# Swaps in a minibinder against acetyl-CoA carboxylase 2

The target is human acetyl-CoA carboxylase 2.

Target sequence: GSSGSSGTCVFEKENDPTVLRSPSAGKLTQYTVEDGGHVEAGSSYAEMEVMKMIMTLNVQERGRVKYIKRPGAVLEAGCVVARLELDDPSKVHPSGPSSG

Starting binder sequence: PLSEEQRKQLLDGLNEQMPDELKKIFAKVEVDENNMVKLYNKEGEALSFPVNLSGGQSQFELMTKDDDGKTYKIIFRFRLEDGEVYVKVTVEEQ

Predicted structure:
């Protein structure tokens, strides 16, 4: 990013499927799924305008979208647009041995 | 991620498959080290999208309008086969 932050920045190539980012600078025009709505892996959840064209934003995994940006918002490349709550009910919260 | 050779195939395929009507809009195409395709217009503005071929194929869509207000869908299809990258670009009137 252009910020030049002095803090530690994570430059990992791994995609976090729960963080939905814009791949390009542009303007968020609309969501195609309601807030909290369910999407399948690979489905689009939003459209944005870039260079006077409309591009789709897709999810990597099935789940429910939770919107952060509002329609009309100006987006920068890599900015967070929404979050995806995965359908997988398995939690990475080890509570220790099962209590009987 | 794609190798340097696969990124070159991706770039070459995009340049070869780009229809003439899209060459009026996109003056330059680049592929960066992060497998991001960048499409530049004549003013130097860029549109970026990632290409993920871990599943063997990927697809990206755009919608645009011509001077008459007709809407076109541009579909970029990418396929990985035996380590080779293939590209198909189609334009459909909506």
């Amino acid at each position: 990013g252009s910020s030049g932050s002095s803090g530690t920045c994570v430059f990992e190539k791994e995609n976090d499927p729960t963080v939905l980012r814009s791949p390009s600078a542009g303007k968020l025009t609309q969501y195609t799924v309601e807030d909290g709505g369910h999407v399948e892996a690979g489905s689009s959840y939003a459209e944005m305008e870039v260079m006077k064209m409309i591009m789709t934003l897709n999810v990597q995994e099935r789940g429910r979208v939770k919107y952060i940006k509002r329609p009309g918002a100006v987006l920068e490349a890599g900015c967070v647009v929404a979050r995806l709550e995965l359908d997988d009910p398995s939690k990475v919260h080890p509570s220790g041995p099962s209590s009987g | 991620p794609l190798s340097e050779e696969q990124r070159k195939q991706l770039l070459d395929g995009l340049n070869e498959q780009m229809p003439d009507e899209l060459k009026k809009i996109f003056a330059k195409v680049e592929v960066d080290e992060n497998n991001m395709v960048k499409l530049y217009n004549k003013e130097g503005e860029a549109l970026s999208f990632p290409v993920n071929l871990s599943g063997g194929q990927s697809q990206f869509e755009l919608m645009t309008k011509d001077d008459d207000g007709k809407t076109y869908k541009i579909i970029f299809r990418f396929r990985l086969e035996d380590g080779e990258v293939y590209v198909k670009v189609t334009v459909e009137e909506q």

All structures and binding outcomes here are computed predictions, with no experiment behind them.

## Trial 1: L47F+E61A

With L47F+E61A installed, the design is predicted to be a far inferior binder. In the starting design, binder Leu47 on strand 3 rests against target Val50 and Met55, while binder Glu61 on strand 4 only grazes target Ile54, Met55 and Thr56. The variant cannot be placed reliably on the target. A rigid ring may fit poorly where leucine sits, but the two swaps cannot be judged separately. The starting design remains the parent sequence.

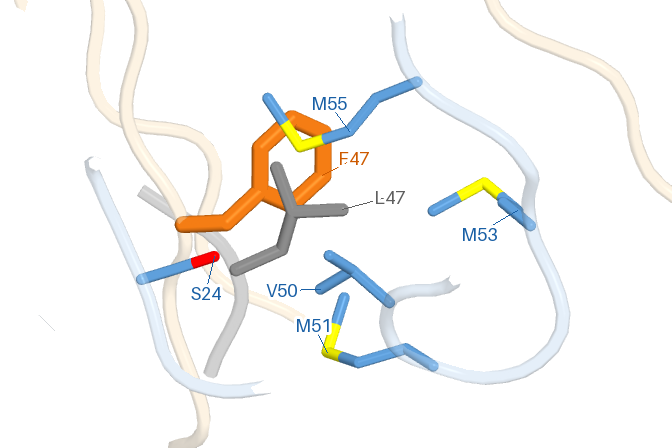
L47F, with the old side chain in gray, the new one in orange, and target residues including Val50 and Met55 in blue. Each close-up shows one of several predicted models, with close polar atoms joined by dashes; the discussion ignores those that don't recur across predictions.

## Trial 2: L47Y

Introducing L47Y into the binder sharply lowers its predicted affinity for the target. Leucine's packing against target Val50 and Met55 gives way to a complex with no dependable geometry. This swap stands alone, suggesting that the nonpolar patch has little room for an aromatic ring at binder position 47. The parent sequence is unchanged.

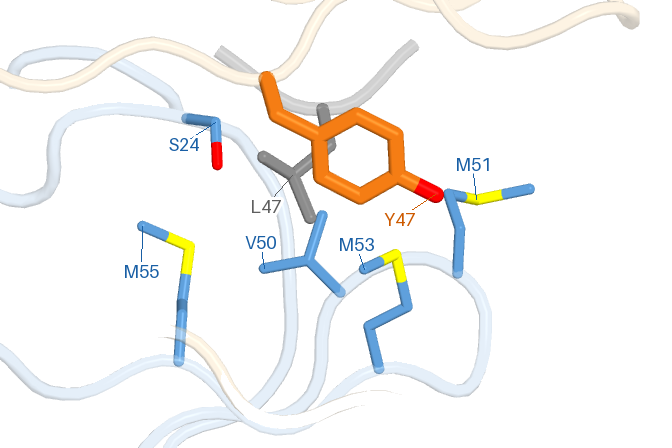
L47Y beside target Ser24, Val50, Met51, Met53 and Met55.

## Trial 3: L62F

The L62F variant shows much poorer predicted binding. Binder Leu62, on strand 4, lies against target Met55, and with phenylalanine no trustworthy binding mode emerges. Both side chains are hydrophobic, so size or shape is the likelier problem. Leu62 stays.

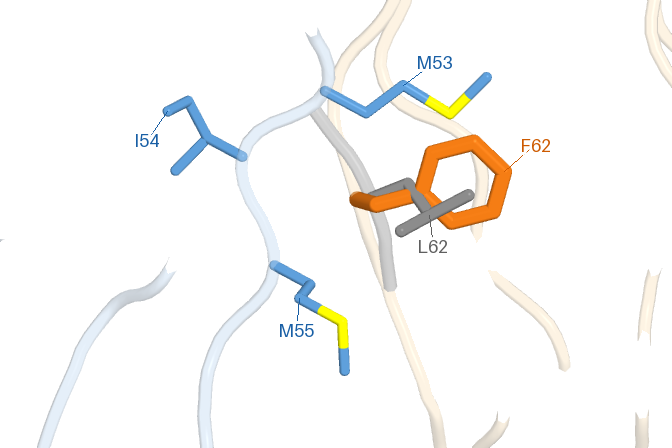
L62F near target Met53, Ile54 and Met55.

## Trial 4: L39R+L62K

Predicted consequence of L39R+L62K: greatly weakened binding. Binder Leu39 on strand 2 just brushes target Met51, and binder Leu62 meets target Met55. Once both are positively charged, the binder's placement becomes uncertain. Burying charge against methionines is plausibly costly, although either swap could be responsible. Neither is kept.

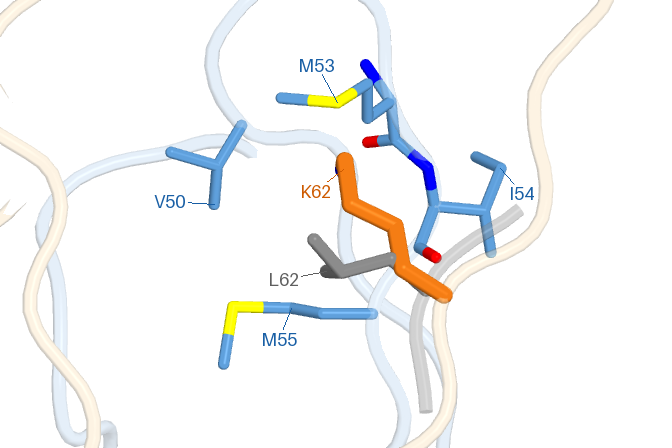
L62K, with the variant overlaid on the parent sequence's pose, near target Val50, Met53, Ile54 and Met55.

## Trial 5: G55N+M63R

Per the model, G55N+M63R probably boosts affinity for the target. Binder Met63, on strand 4, packs against target Ile54 and shares a backbone hydrogen bond with it. Arg63 preserves these interactions and adds a salt bridge to target Glu47: its long aliphatic stem can pack much as methionine does, while its charged tip reaches the acid.

Binder loop position 55 has no persistent target contact as either glycine or asparagine. The salt bridge is therefore the likelier source of the gain, though it is not tested alone. Both swaps enter the parent sequence.

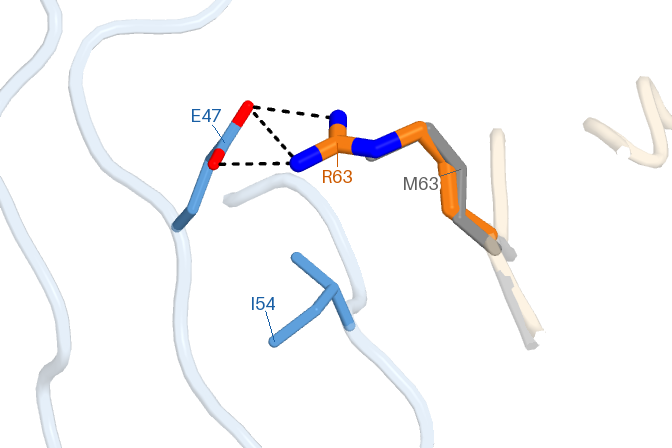
M63R with target Glu47 and Ile54.

## Trial 6: E45W+A46L+E61S

With E45W+A46L+E61S installed, the design is expected to bind far less well. In the parent sequence, binder Glu45 and Ala46 on strand 3 skim target Met51, with Ala46 also near target Ser24. Binder Glu61 pairs its backbone with that of target Thr56. Serine could in principle keep that bond, but the variant has no reliable docked structure to inspect. Added bulk on strand 3 is one possible cause. All three swaps are dropped.

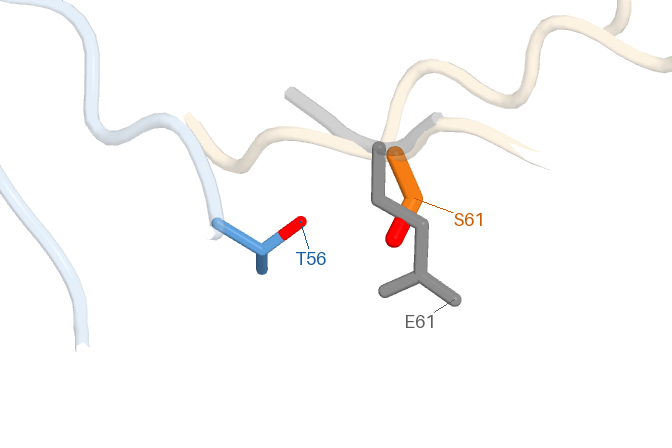
E61S, with the variant overlaid on the parent sequence's pose, beside target Thr56.

## Trial 7: F60Q

Introducing F60Q into the binder raises its predicted affinity for the target. Binder Phe60, on strand 4, leans on target Met55, whereas Gln60 hydrogen-bonds to target Thr56, including its backbone. Binder Glu61 also gains packing against Thr56, and binder Leu47 loses contact with target Met51.

The glutamine amide can both donate and accept hydrogen bonds, which apparently suits this polar spot better than a nonpolar ring does. F60Q joins the parent sequence.

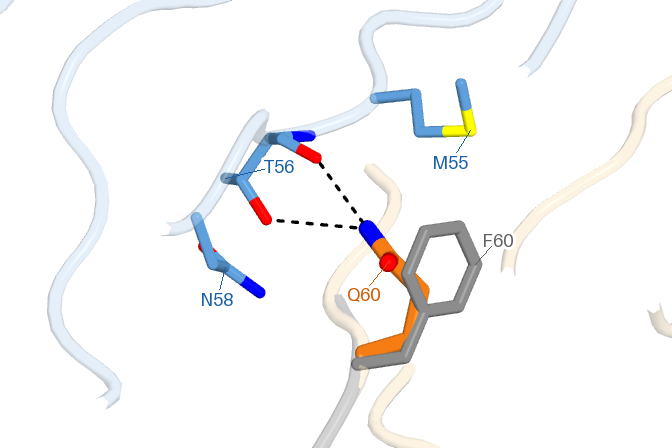
F60Q with target Met55, Thr56 and Asn58.

## Trial 8: F26T+L47M+S48I

The F26T+L47M+S48I variant shows essentially unchanged binding in the prediction. Binder loop residue Phe26 covers target Met51 and Met53, and the smaller threonine gives that up. Binder Met47 keeps leucine's contacts with target Val50 and Met55 and extends to Met53. Binder Ile48 retains the backbone hydrogen bond to target Ser24 and adds packing there. Elsewhere, binder Leu22 picks up target Met53, and binder Phe49 target Met55.

Gains and losses may cancel. A flexible nonpolar chain seems acceptable at binder position 47, at least in this company. The parent sequence stays as it is.

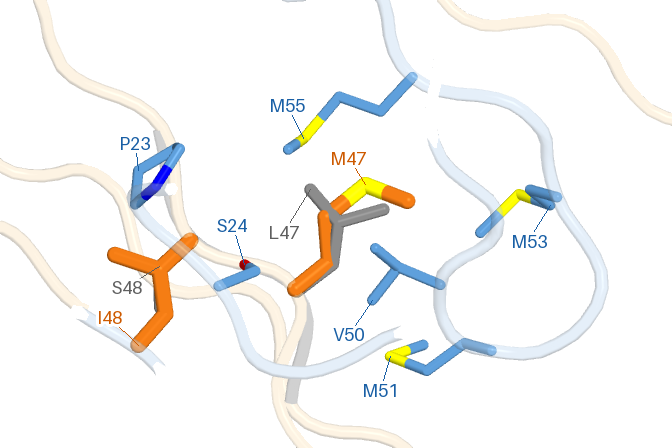
L47M+S48I near target Pro23, Ser24, Val50, Met51, Met53 and Met55.

## Trial 9: L62E+R63V

Computed consequence of L62E+R63V: severely weakened binding. Binder Glu62 still lies against target Met55, but brings a charge to a nonpolar partner. Binder Val63 holds the backbone bond to target Ile54 while losing arginine's packing there and its salt bridge to target Glu47. Binder Glu61 also stops packing against target Thr56. Both swaps plausibly hurt, and neither is carried forward.

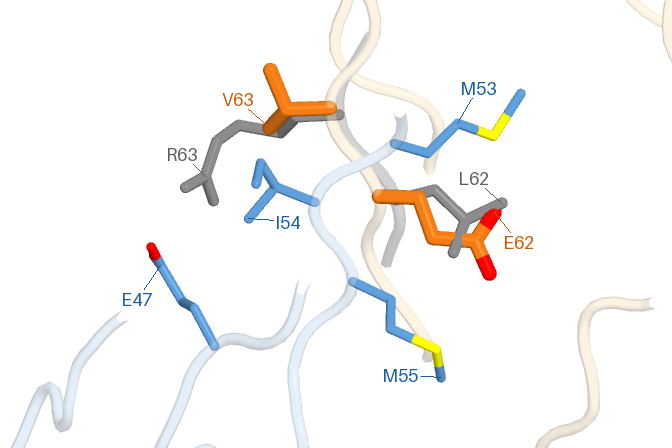
L62E+R63V with target Glu47, Met53, Ile54 and Met55.

## Trial 10: L62V

Per the model, L62V probably leaves affinity about the same. Binder Val62 contacts target Met53 in place of Met55, while binder Phe49 and Gln60 take up packing against Met55. A smaller aliphatic side chain appears tolerable, perhaps because these neighbors compensate. With no clear gain, the parent sequence keeps Leu62.

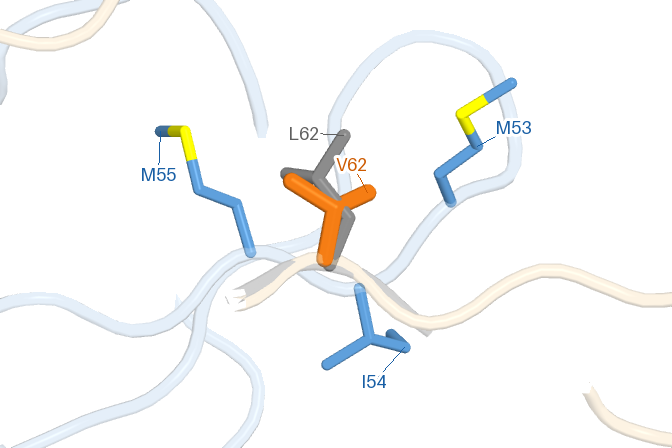
L62V beside target Met53, Ile54 and Met55.

## Trial 11: L47P+R63M

With L47P+R63M installed, the design is modelled as a much weaker binder. Binder Pro47 touches target Val50 and Met53 but leaves Met55. Binder Met63 keeps only the backbone bond to target Ile54, without the packing or the salt bridge. Binder Phe26 and Asn41 lose target Met51, and binder Ser48 loses its backbone bond to target Ser24.

Proline lacks an amide hydrogen and fits strands poorly, so distortion of strand 3 may compound the loss of arginine. Both swaps are discarded.

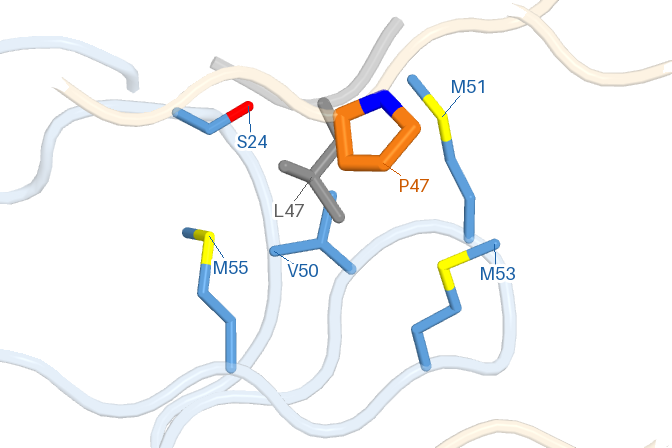
L47P near target Ser24, Val50, Met51, Met53 and Met55.

## Trial 12: N41M

Introducing N41M into the binder lowers its computed affinity for the target. Binder Asn41, on strand 2, sits against target Met51. Methionine reaches both Met51 and Met53, but binder Phe26 loses its hold on Met51. The longer chain may displace a more useful contact, so extra hydrophobic reach is not automatically a gain. Asn41 stays.

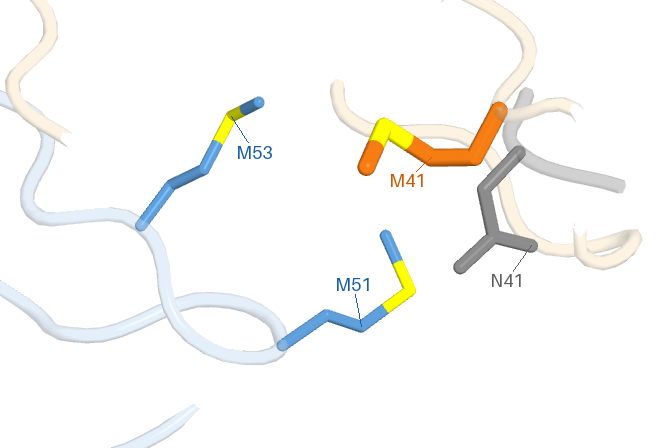
N41M with target Met51 and Met53.

## Trial 13: N34W+E45I+L62W

The N34W+E45I+L62W variant shows far poorer modelled binding. Binder loop position 34 makes no lasting target contact before or after, and binder Ile45 meets target Met51 as glutamate does. Binder Trp62 spans target Met53 as well as Met55. Meanwhile binder Thr64 loses Met53, and binder Leu47 gains target Met51.

Crowding by the indole would agree with the L62F result, although the other swaps may contribute. The parent sequence is retained.

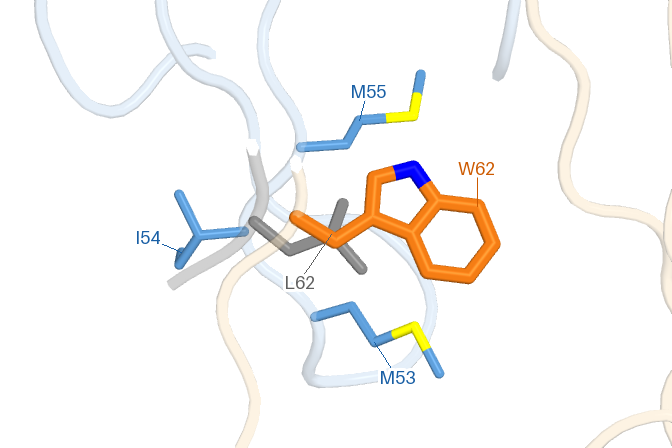
L62W beside target Met53, Ile54 and Met55.

## Trial 14: K8I+S48P+R63V

Expected consequence of K8I+S48P+R63V: greatly weakened binding. Binder position 8, on helix 1, has no stable target contact in either form. Binder Pro48 touches target Ser24 but lacks serine's backbone hydrogen bond to it. Binder Val63 again forfeits the salt bridge to target Glu47 and the packing against target Ile54.

The losses spread: binder Phe26 leaves target Met51, binder Met36 leaves target Pro23, and binder Glu61 loses a backbone hydrogen bond to target Thr56. The proline and valine are both plausible causes. None of the swaps is kept.

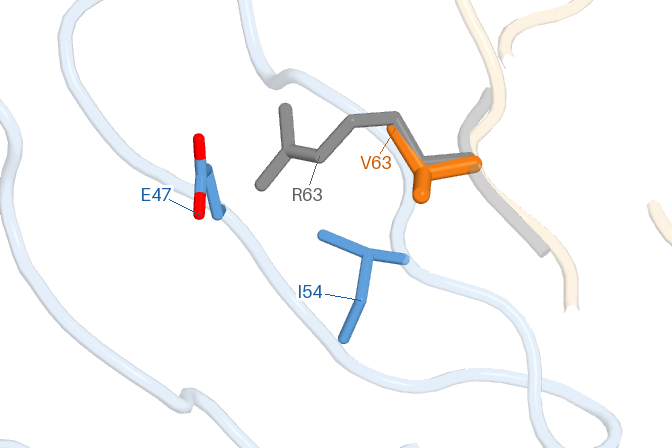
R63V with target Glu47 and Ile54.

## Trial 15: L62N

Per the model, L62N probably lowers affinity for the target. Binder Asn62 still contacts target Met55, but binder Glu61 no longer packs against target Thr56. Asparagine is close to leucine in size, so its polar amide is probably the mismatch with methionine. The parent sequence keeps leucine.

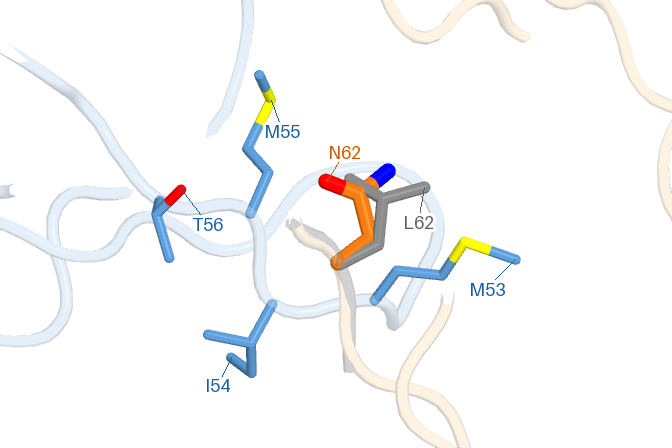
L62N near target Met53, Ile54, Met55 and Thr56.

## Trial 16: N41I+Q60N+R63M

With N41I+Q60N+R63M installed, the design is predicted to be a far inferior binder. Binder Ile41 maintains contact with target Met51. Binder Asn60, a methylene shorter than glutamine, loses the hydrogen bonds to target Thr56 and only grazes target Asn58. Binder Met63 retains the backbone bond to target Ile54 but neither the packing nor the salt bridge.

Also gone are binder Phe26's contact with target Met51, binder Ser48's bond to target Ser24, and binder Glu61's packing against target Thr56. The missing polar interactions on strand 4 probably matter, but the effects are entangled. The swaps are dropped.

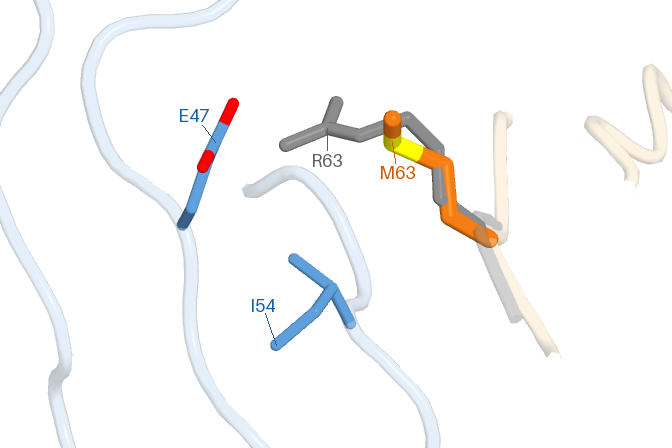
R63M beside target Glu47 and Ile54.

## Trial 17: K38H+S58W+K65E

Introducing K38H+S58W+K65E into the binder raises its modelled affinity for the target. Binder Ser58, on strand 4, has no consistent target contact, whereas Trp58 lies across target Gly42, Asn58 and Val59. Binder Leu47 also gains target Met53. Binder positions 38 on strand 2 and 65 on strand 4 form no lasting contact before or after.

The broad indole likely helps by covering surface that serine cannot reach, though indirect effects from replacing the lysines cannot be excluded. All three swaps enter the parent sequence.

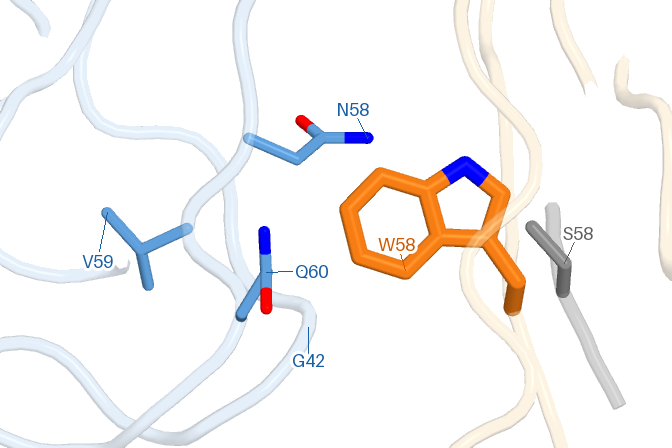
S58W with target Gly42, Asn58, Val59 and Gln60.

## Trial 18: A46V+E61D+T64R

The A46V+E61D+T64R variant shows roughly unchanged predicted binding. Binder Val46, like alanine, only brushes target Ser24, Val50 and Met51. Binder Asp61 preserves backbone pairing with target Thr56 but sheds glutamate's further hydrogen bonding and packing there. Binder Arg64 meets target Met53 as threonine does.

Binder Ile25 and Leu47 lose target Met53, and binder Trp58 loses target Val59. The contacts do not explain why these losses cost so little. The parent sequence is unchanged.

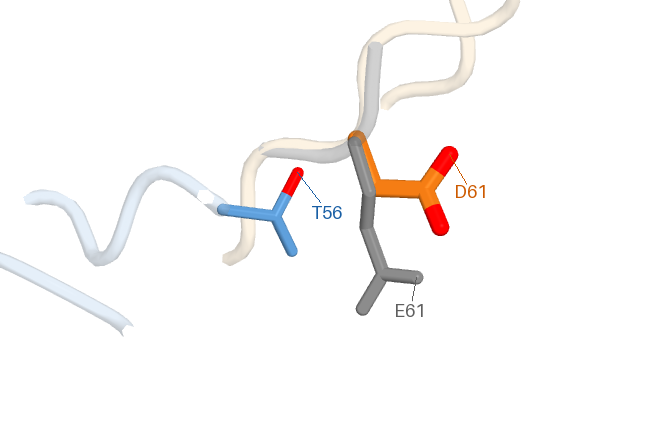
E61D beside target Thr56.

## The resulting design

The best design comes from trial 17 and carries K38H+G55N+S58W+F60Q+M63R+K65E. It is predicted to bind far better than the start, with a confidently modelled interface.

Final sequence: PLSEEQRKQLLDGLNEQMPDELKKIFAKVEVDENNMVHLYNKEGEALSFPVNLSNGQWQQELRTEDDDGKTYKIIFRFRLEDGEVYVKVTVEEQ

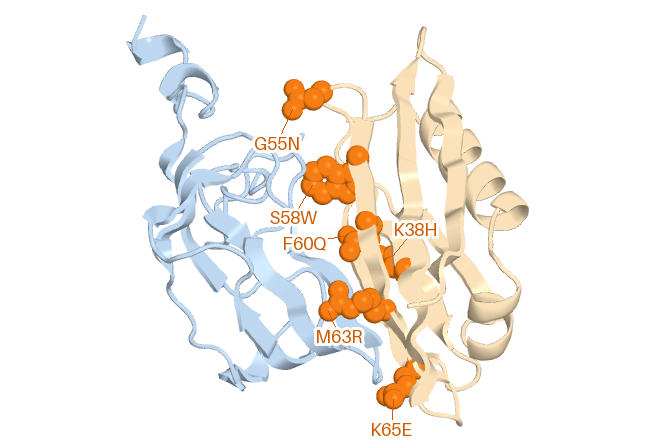
The whole final complex, with the target in pale blue, the binder in pale orange, and side chains that differ from the start as orange spheres.

## What this target wants from a binder

The predictions favor a binder strand that pairs with the target backbone, through binder positions 61 and 63 opposite target Thr56 and Ile54. Along that strand, they favor polar side chains long enough to reach their partners: binder Gln60 for target Thr56, and binder Arg63 for target Glu47. Binder Trp58 extends the interface over target Gly42, Asn58 and Val59. Only glutamine's benefit is shown by a lone swap; those of arginine and tryptophan are inferred from combinations.

Against target Val50, Met53 and Met55, the predictions favor moderately sized, nonaromatic hydrophobic residues. Leucine serves at binder positions 47 and 62, with valine tolerated at 62 and methionine, in combination, at 47. Binder Phe26 and Asn41 cover target Met51, and the backbone at binder position 48 bonds to target Ser24.

The predictions disfavor aromatic rings at binder positions 47 and 62, polar or charged residues at 62, and methionine at 41. Variants that put proline at binder position 47 or 48, or remove Arg63, also fare badly, though always alongside other swaps. Added bulk looks most useful where it reaches uncovered target surface, and risky where side chains already fit together.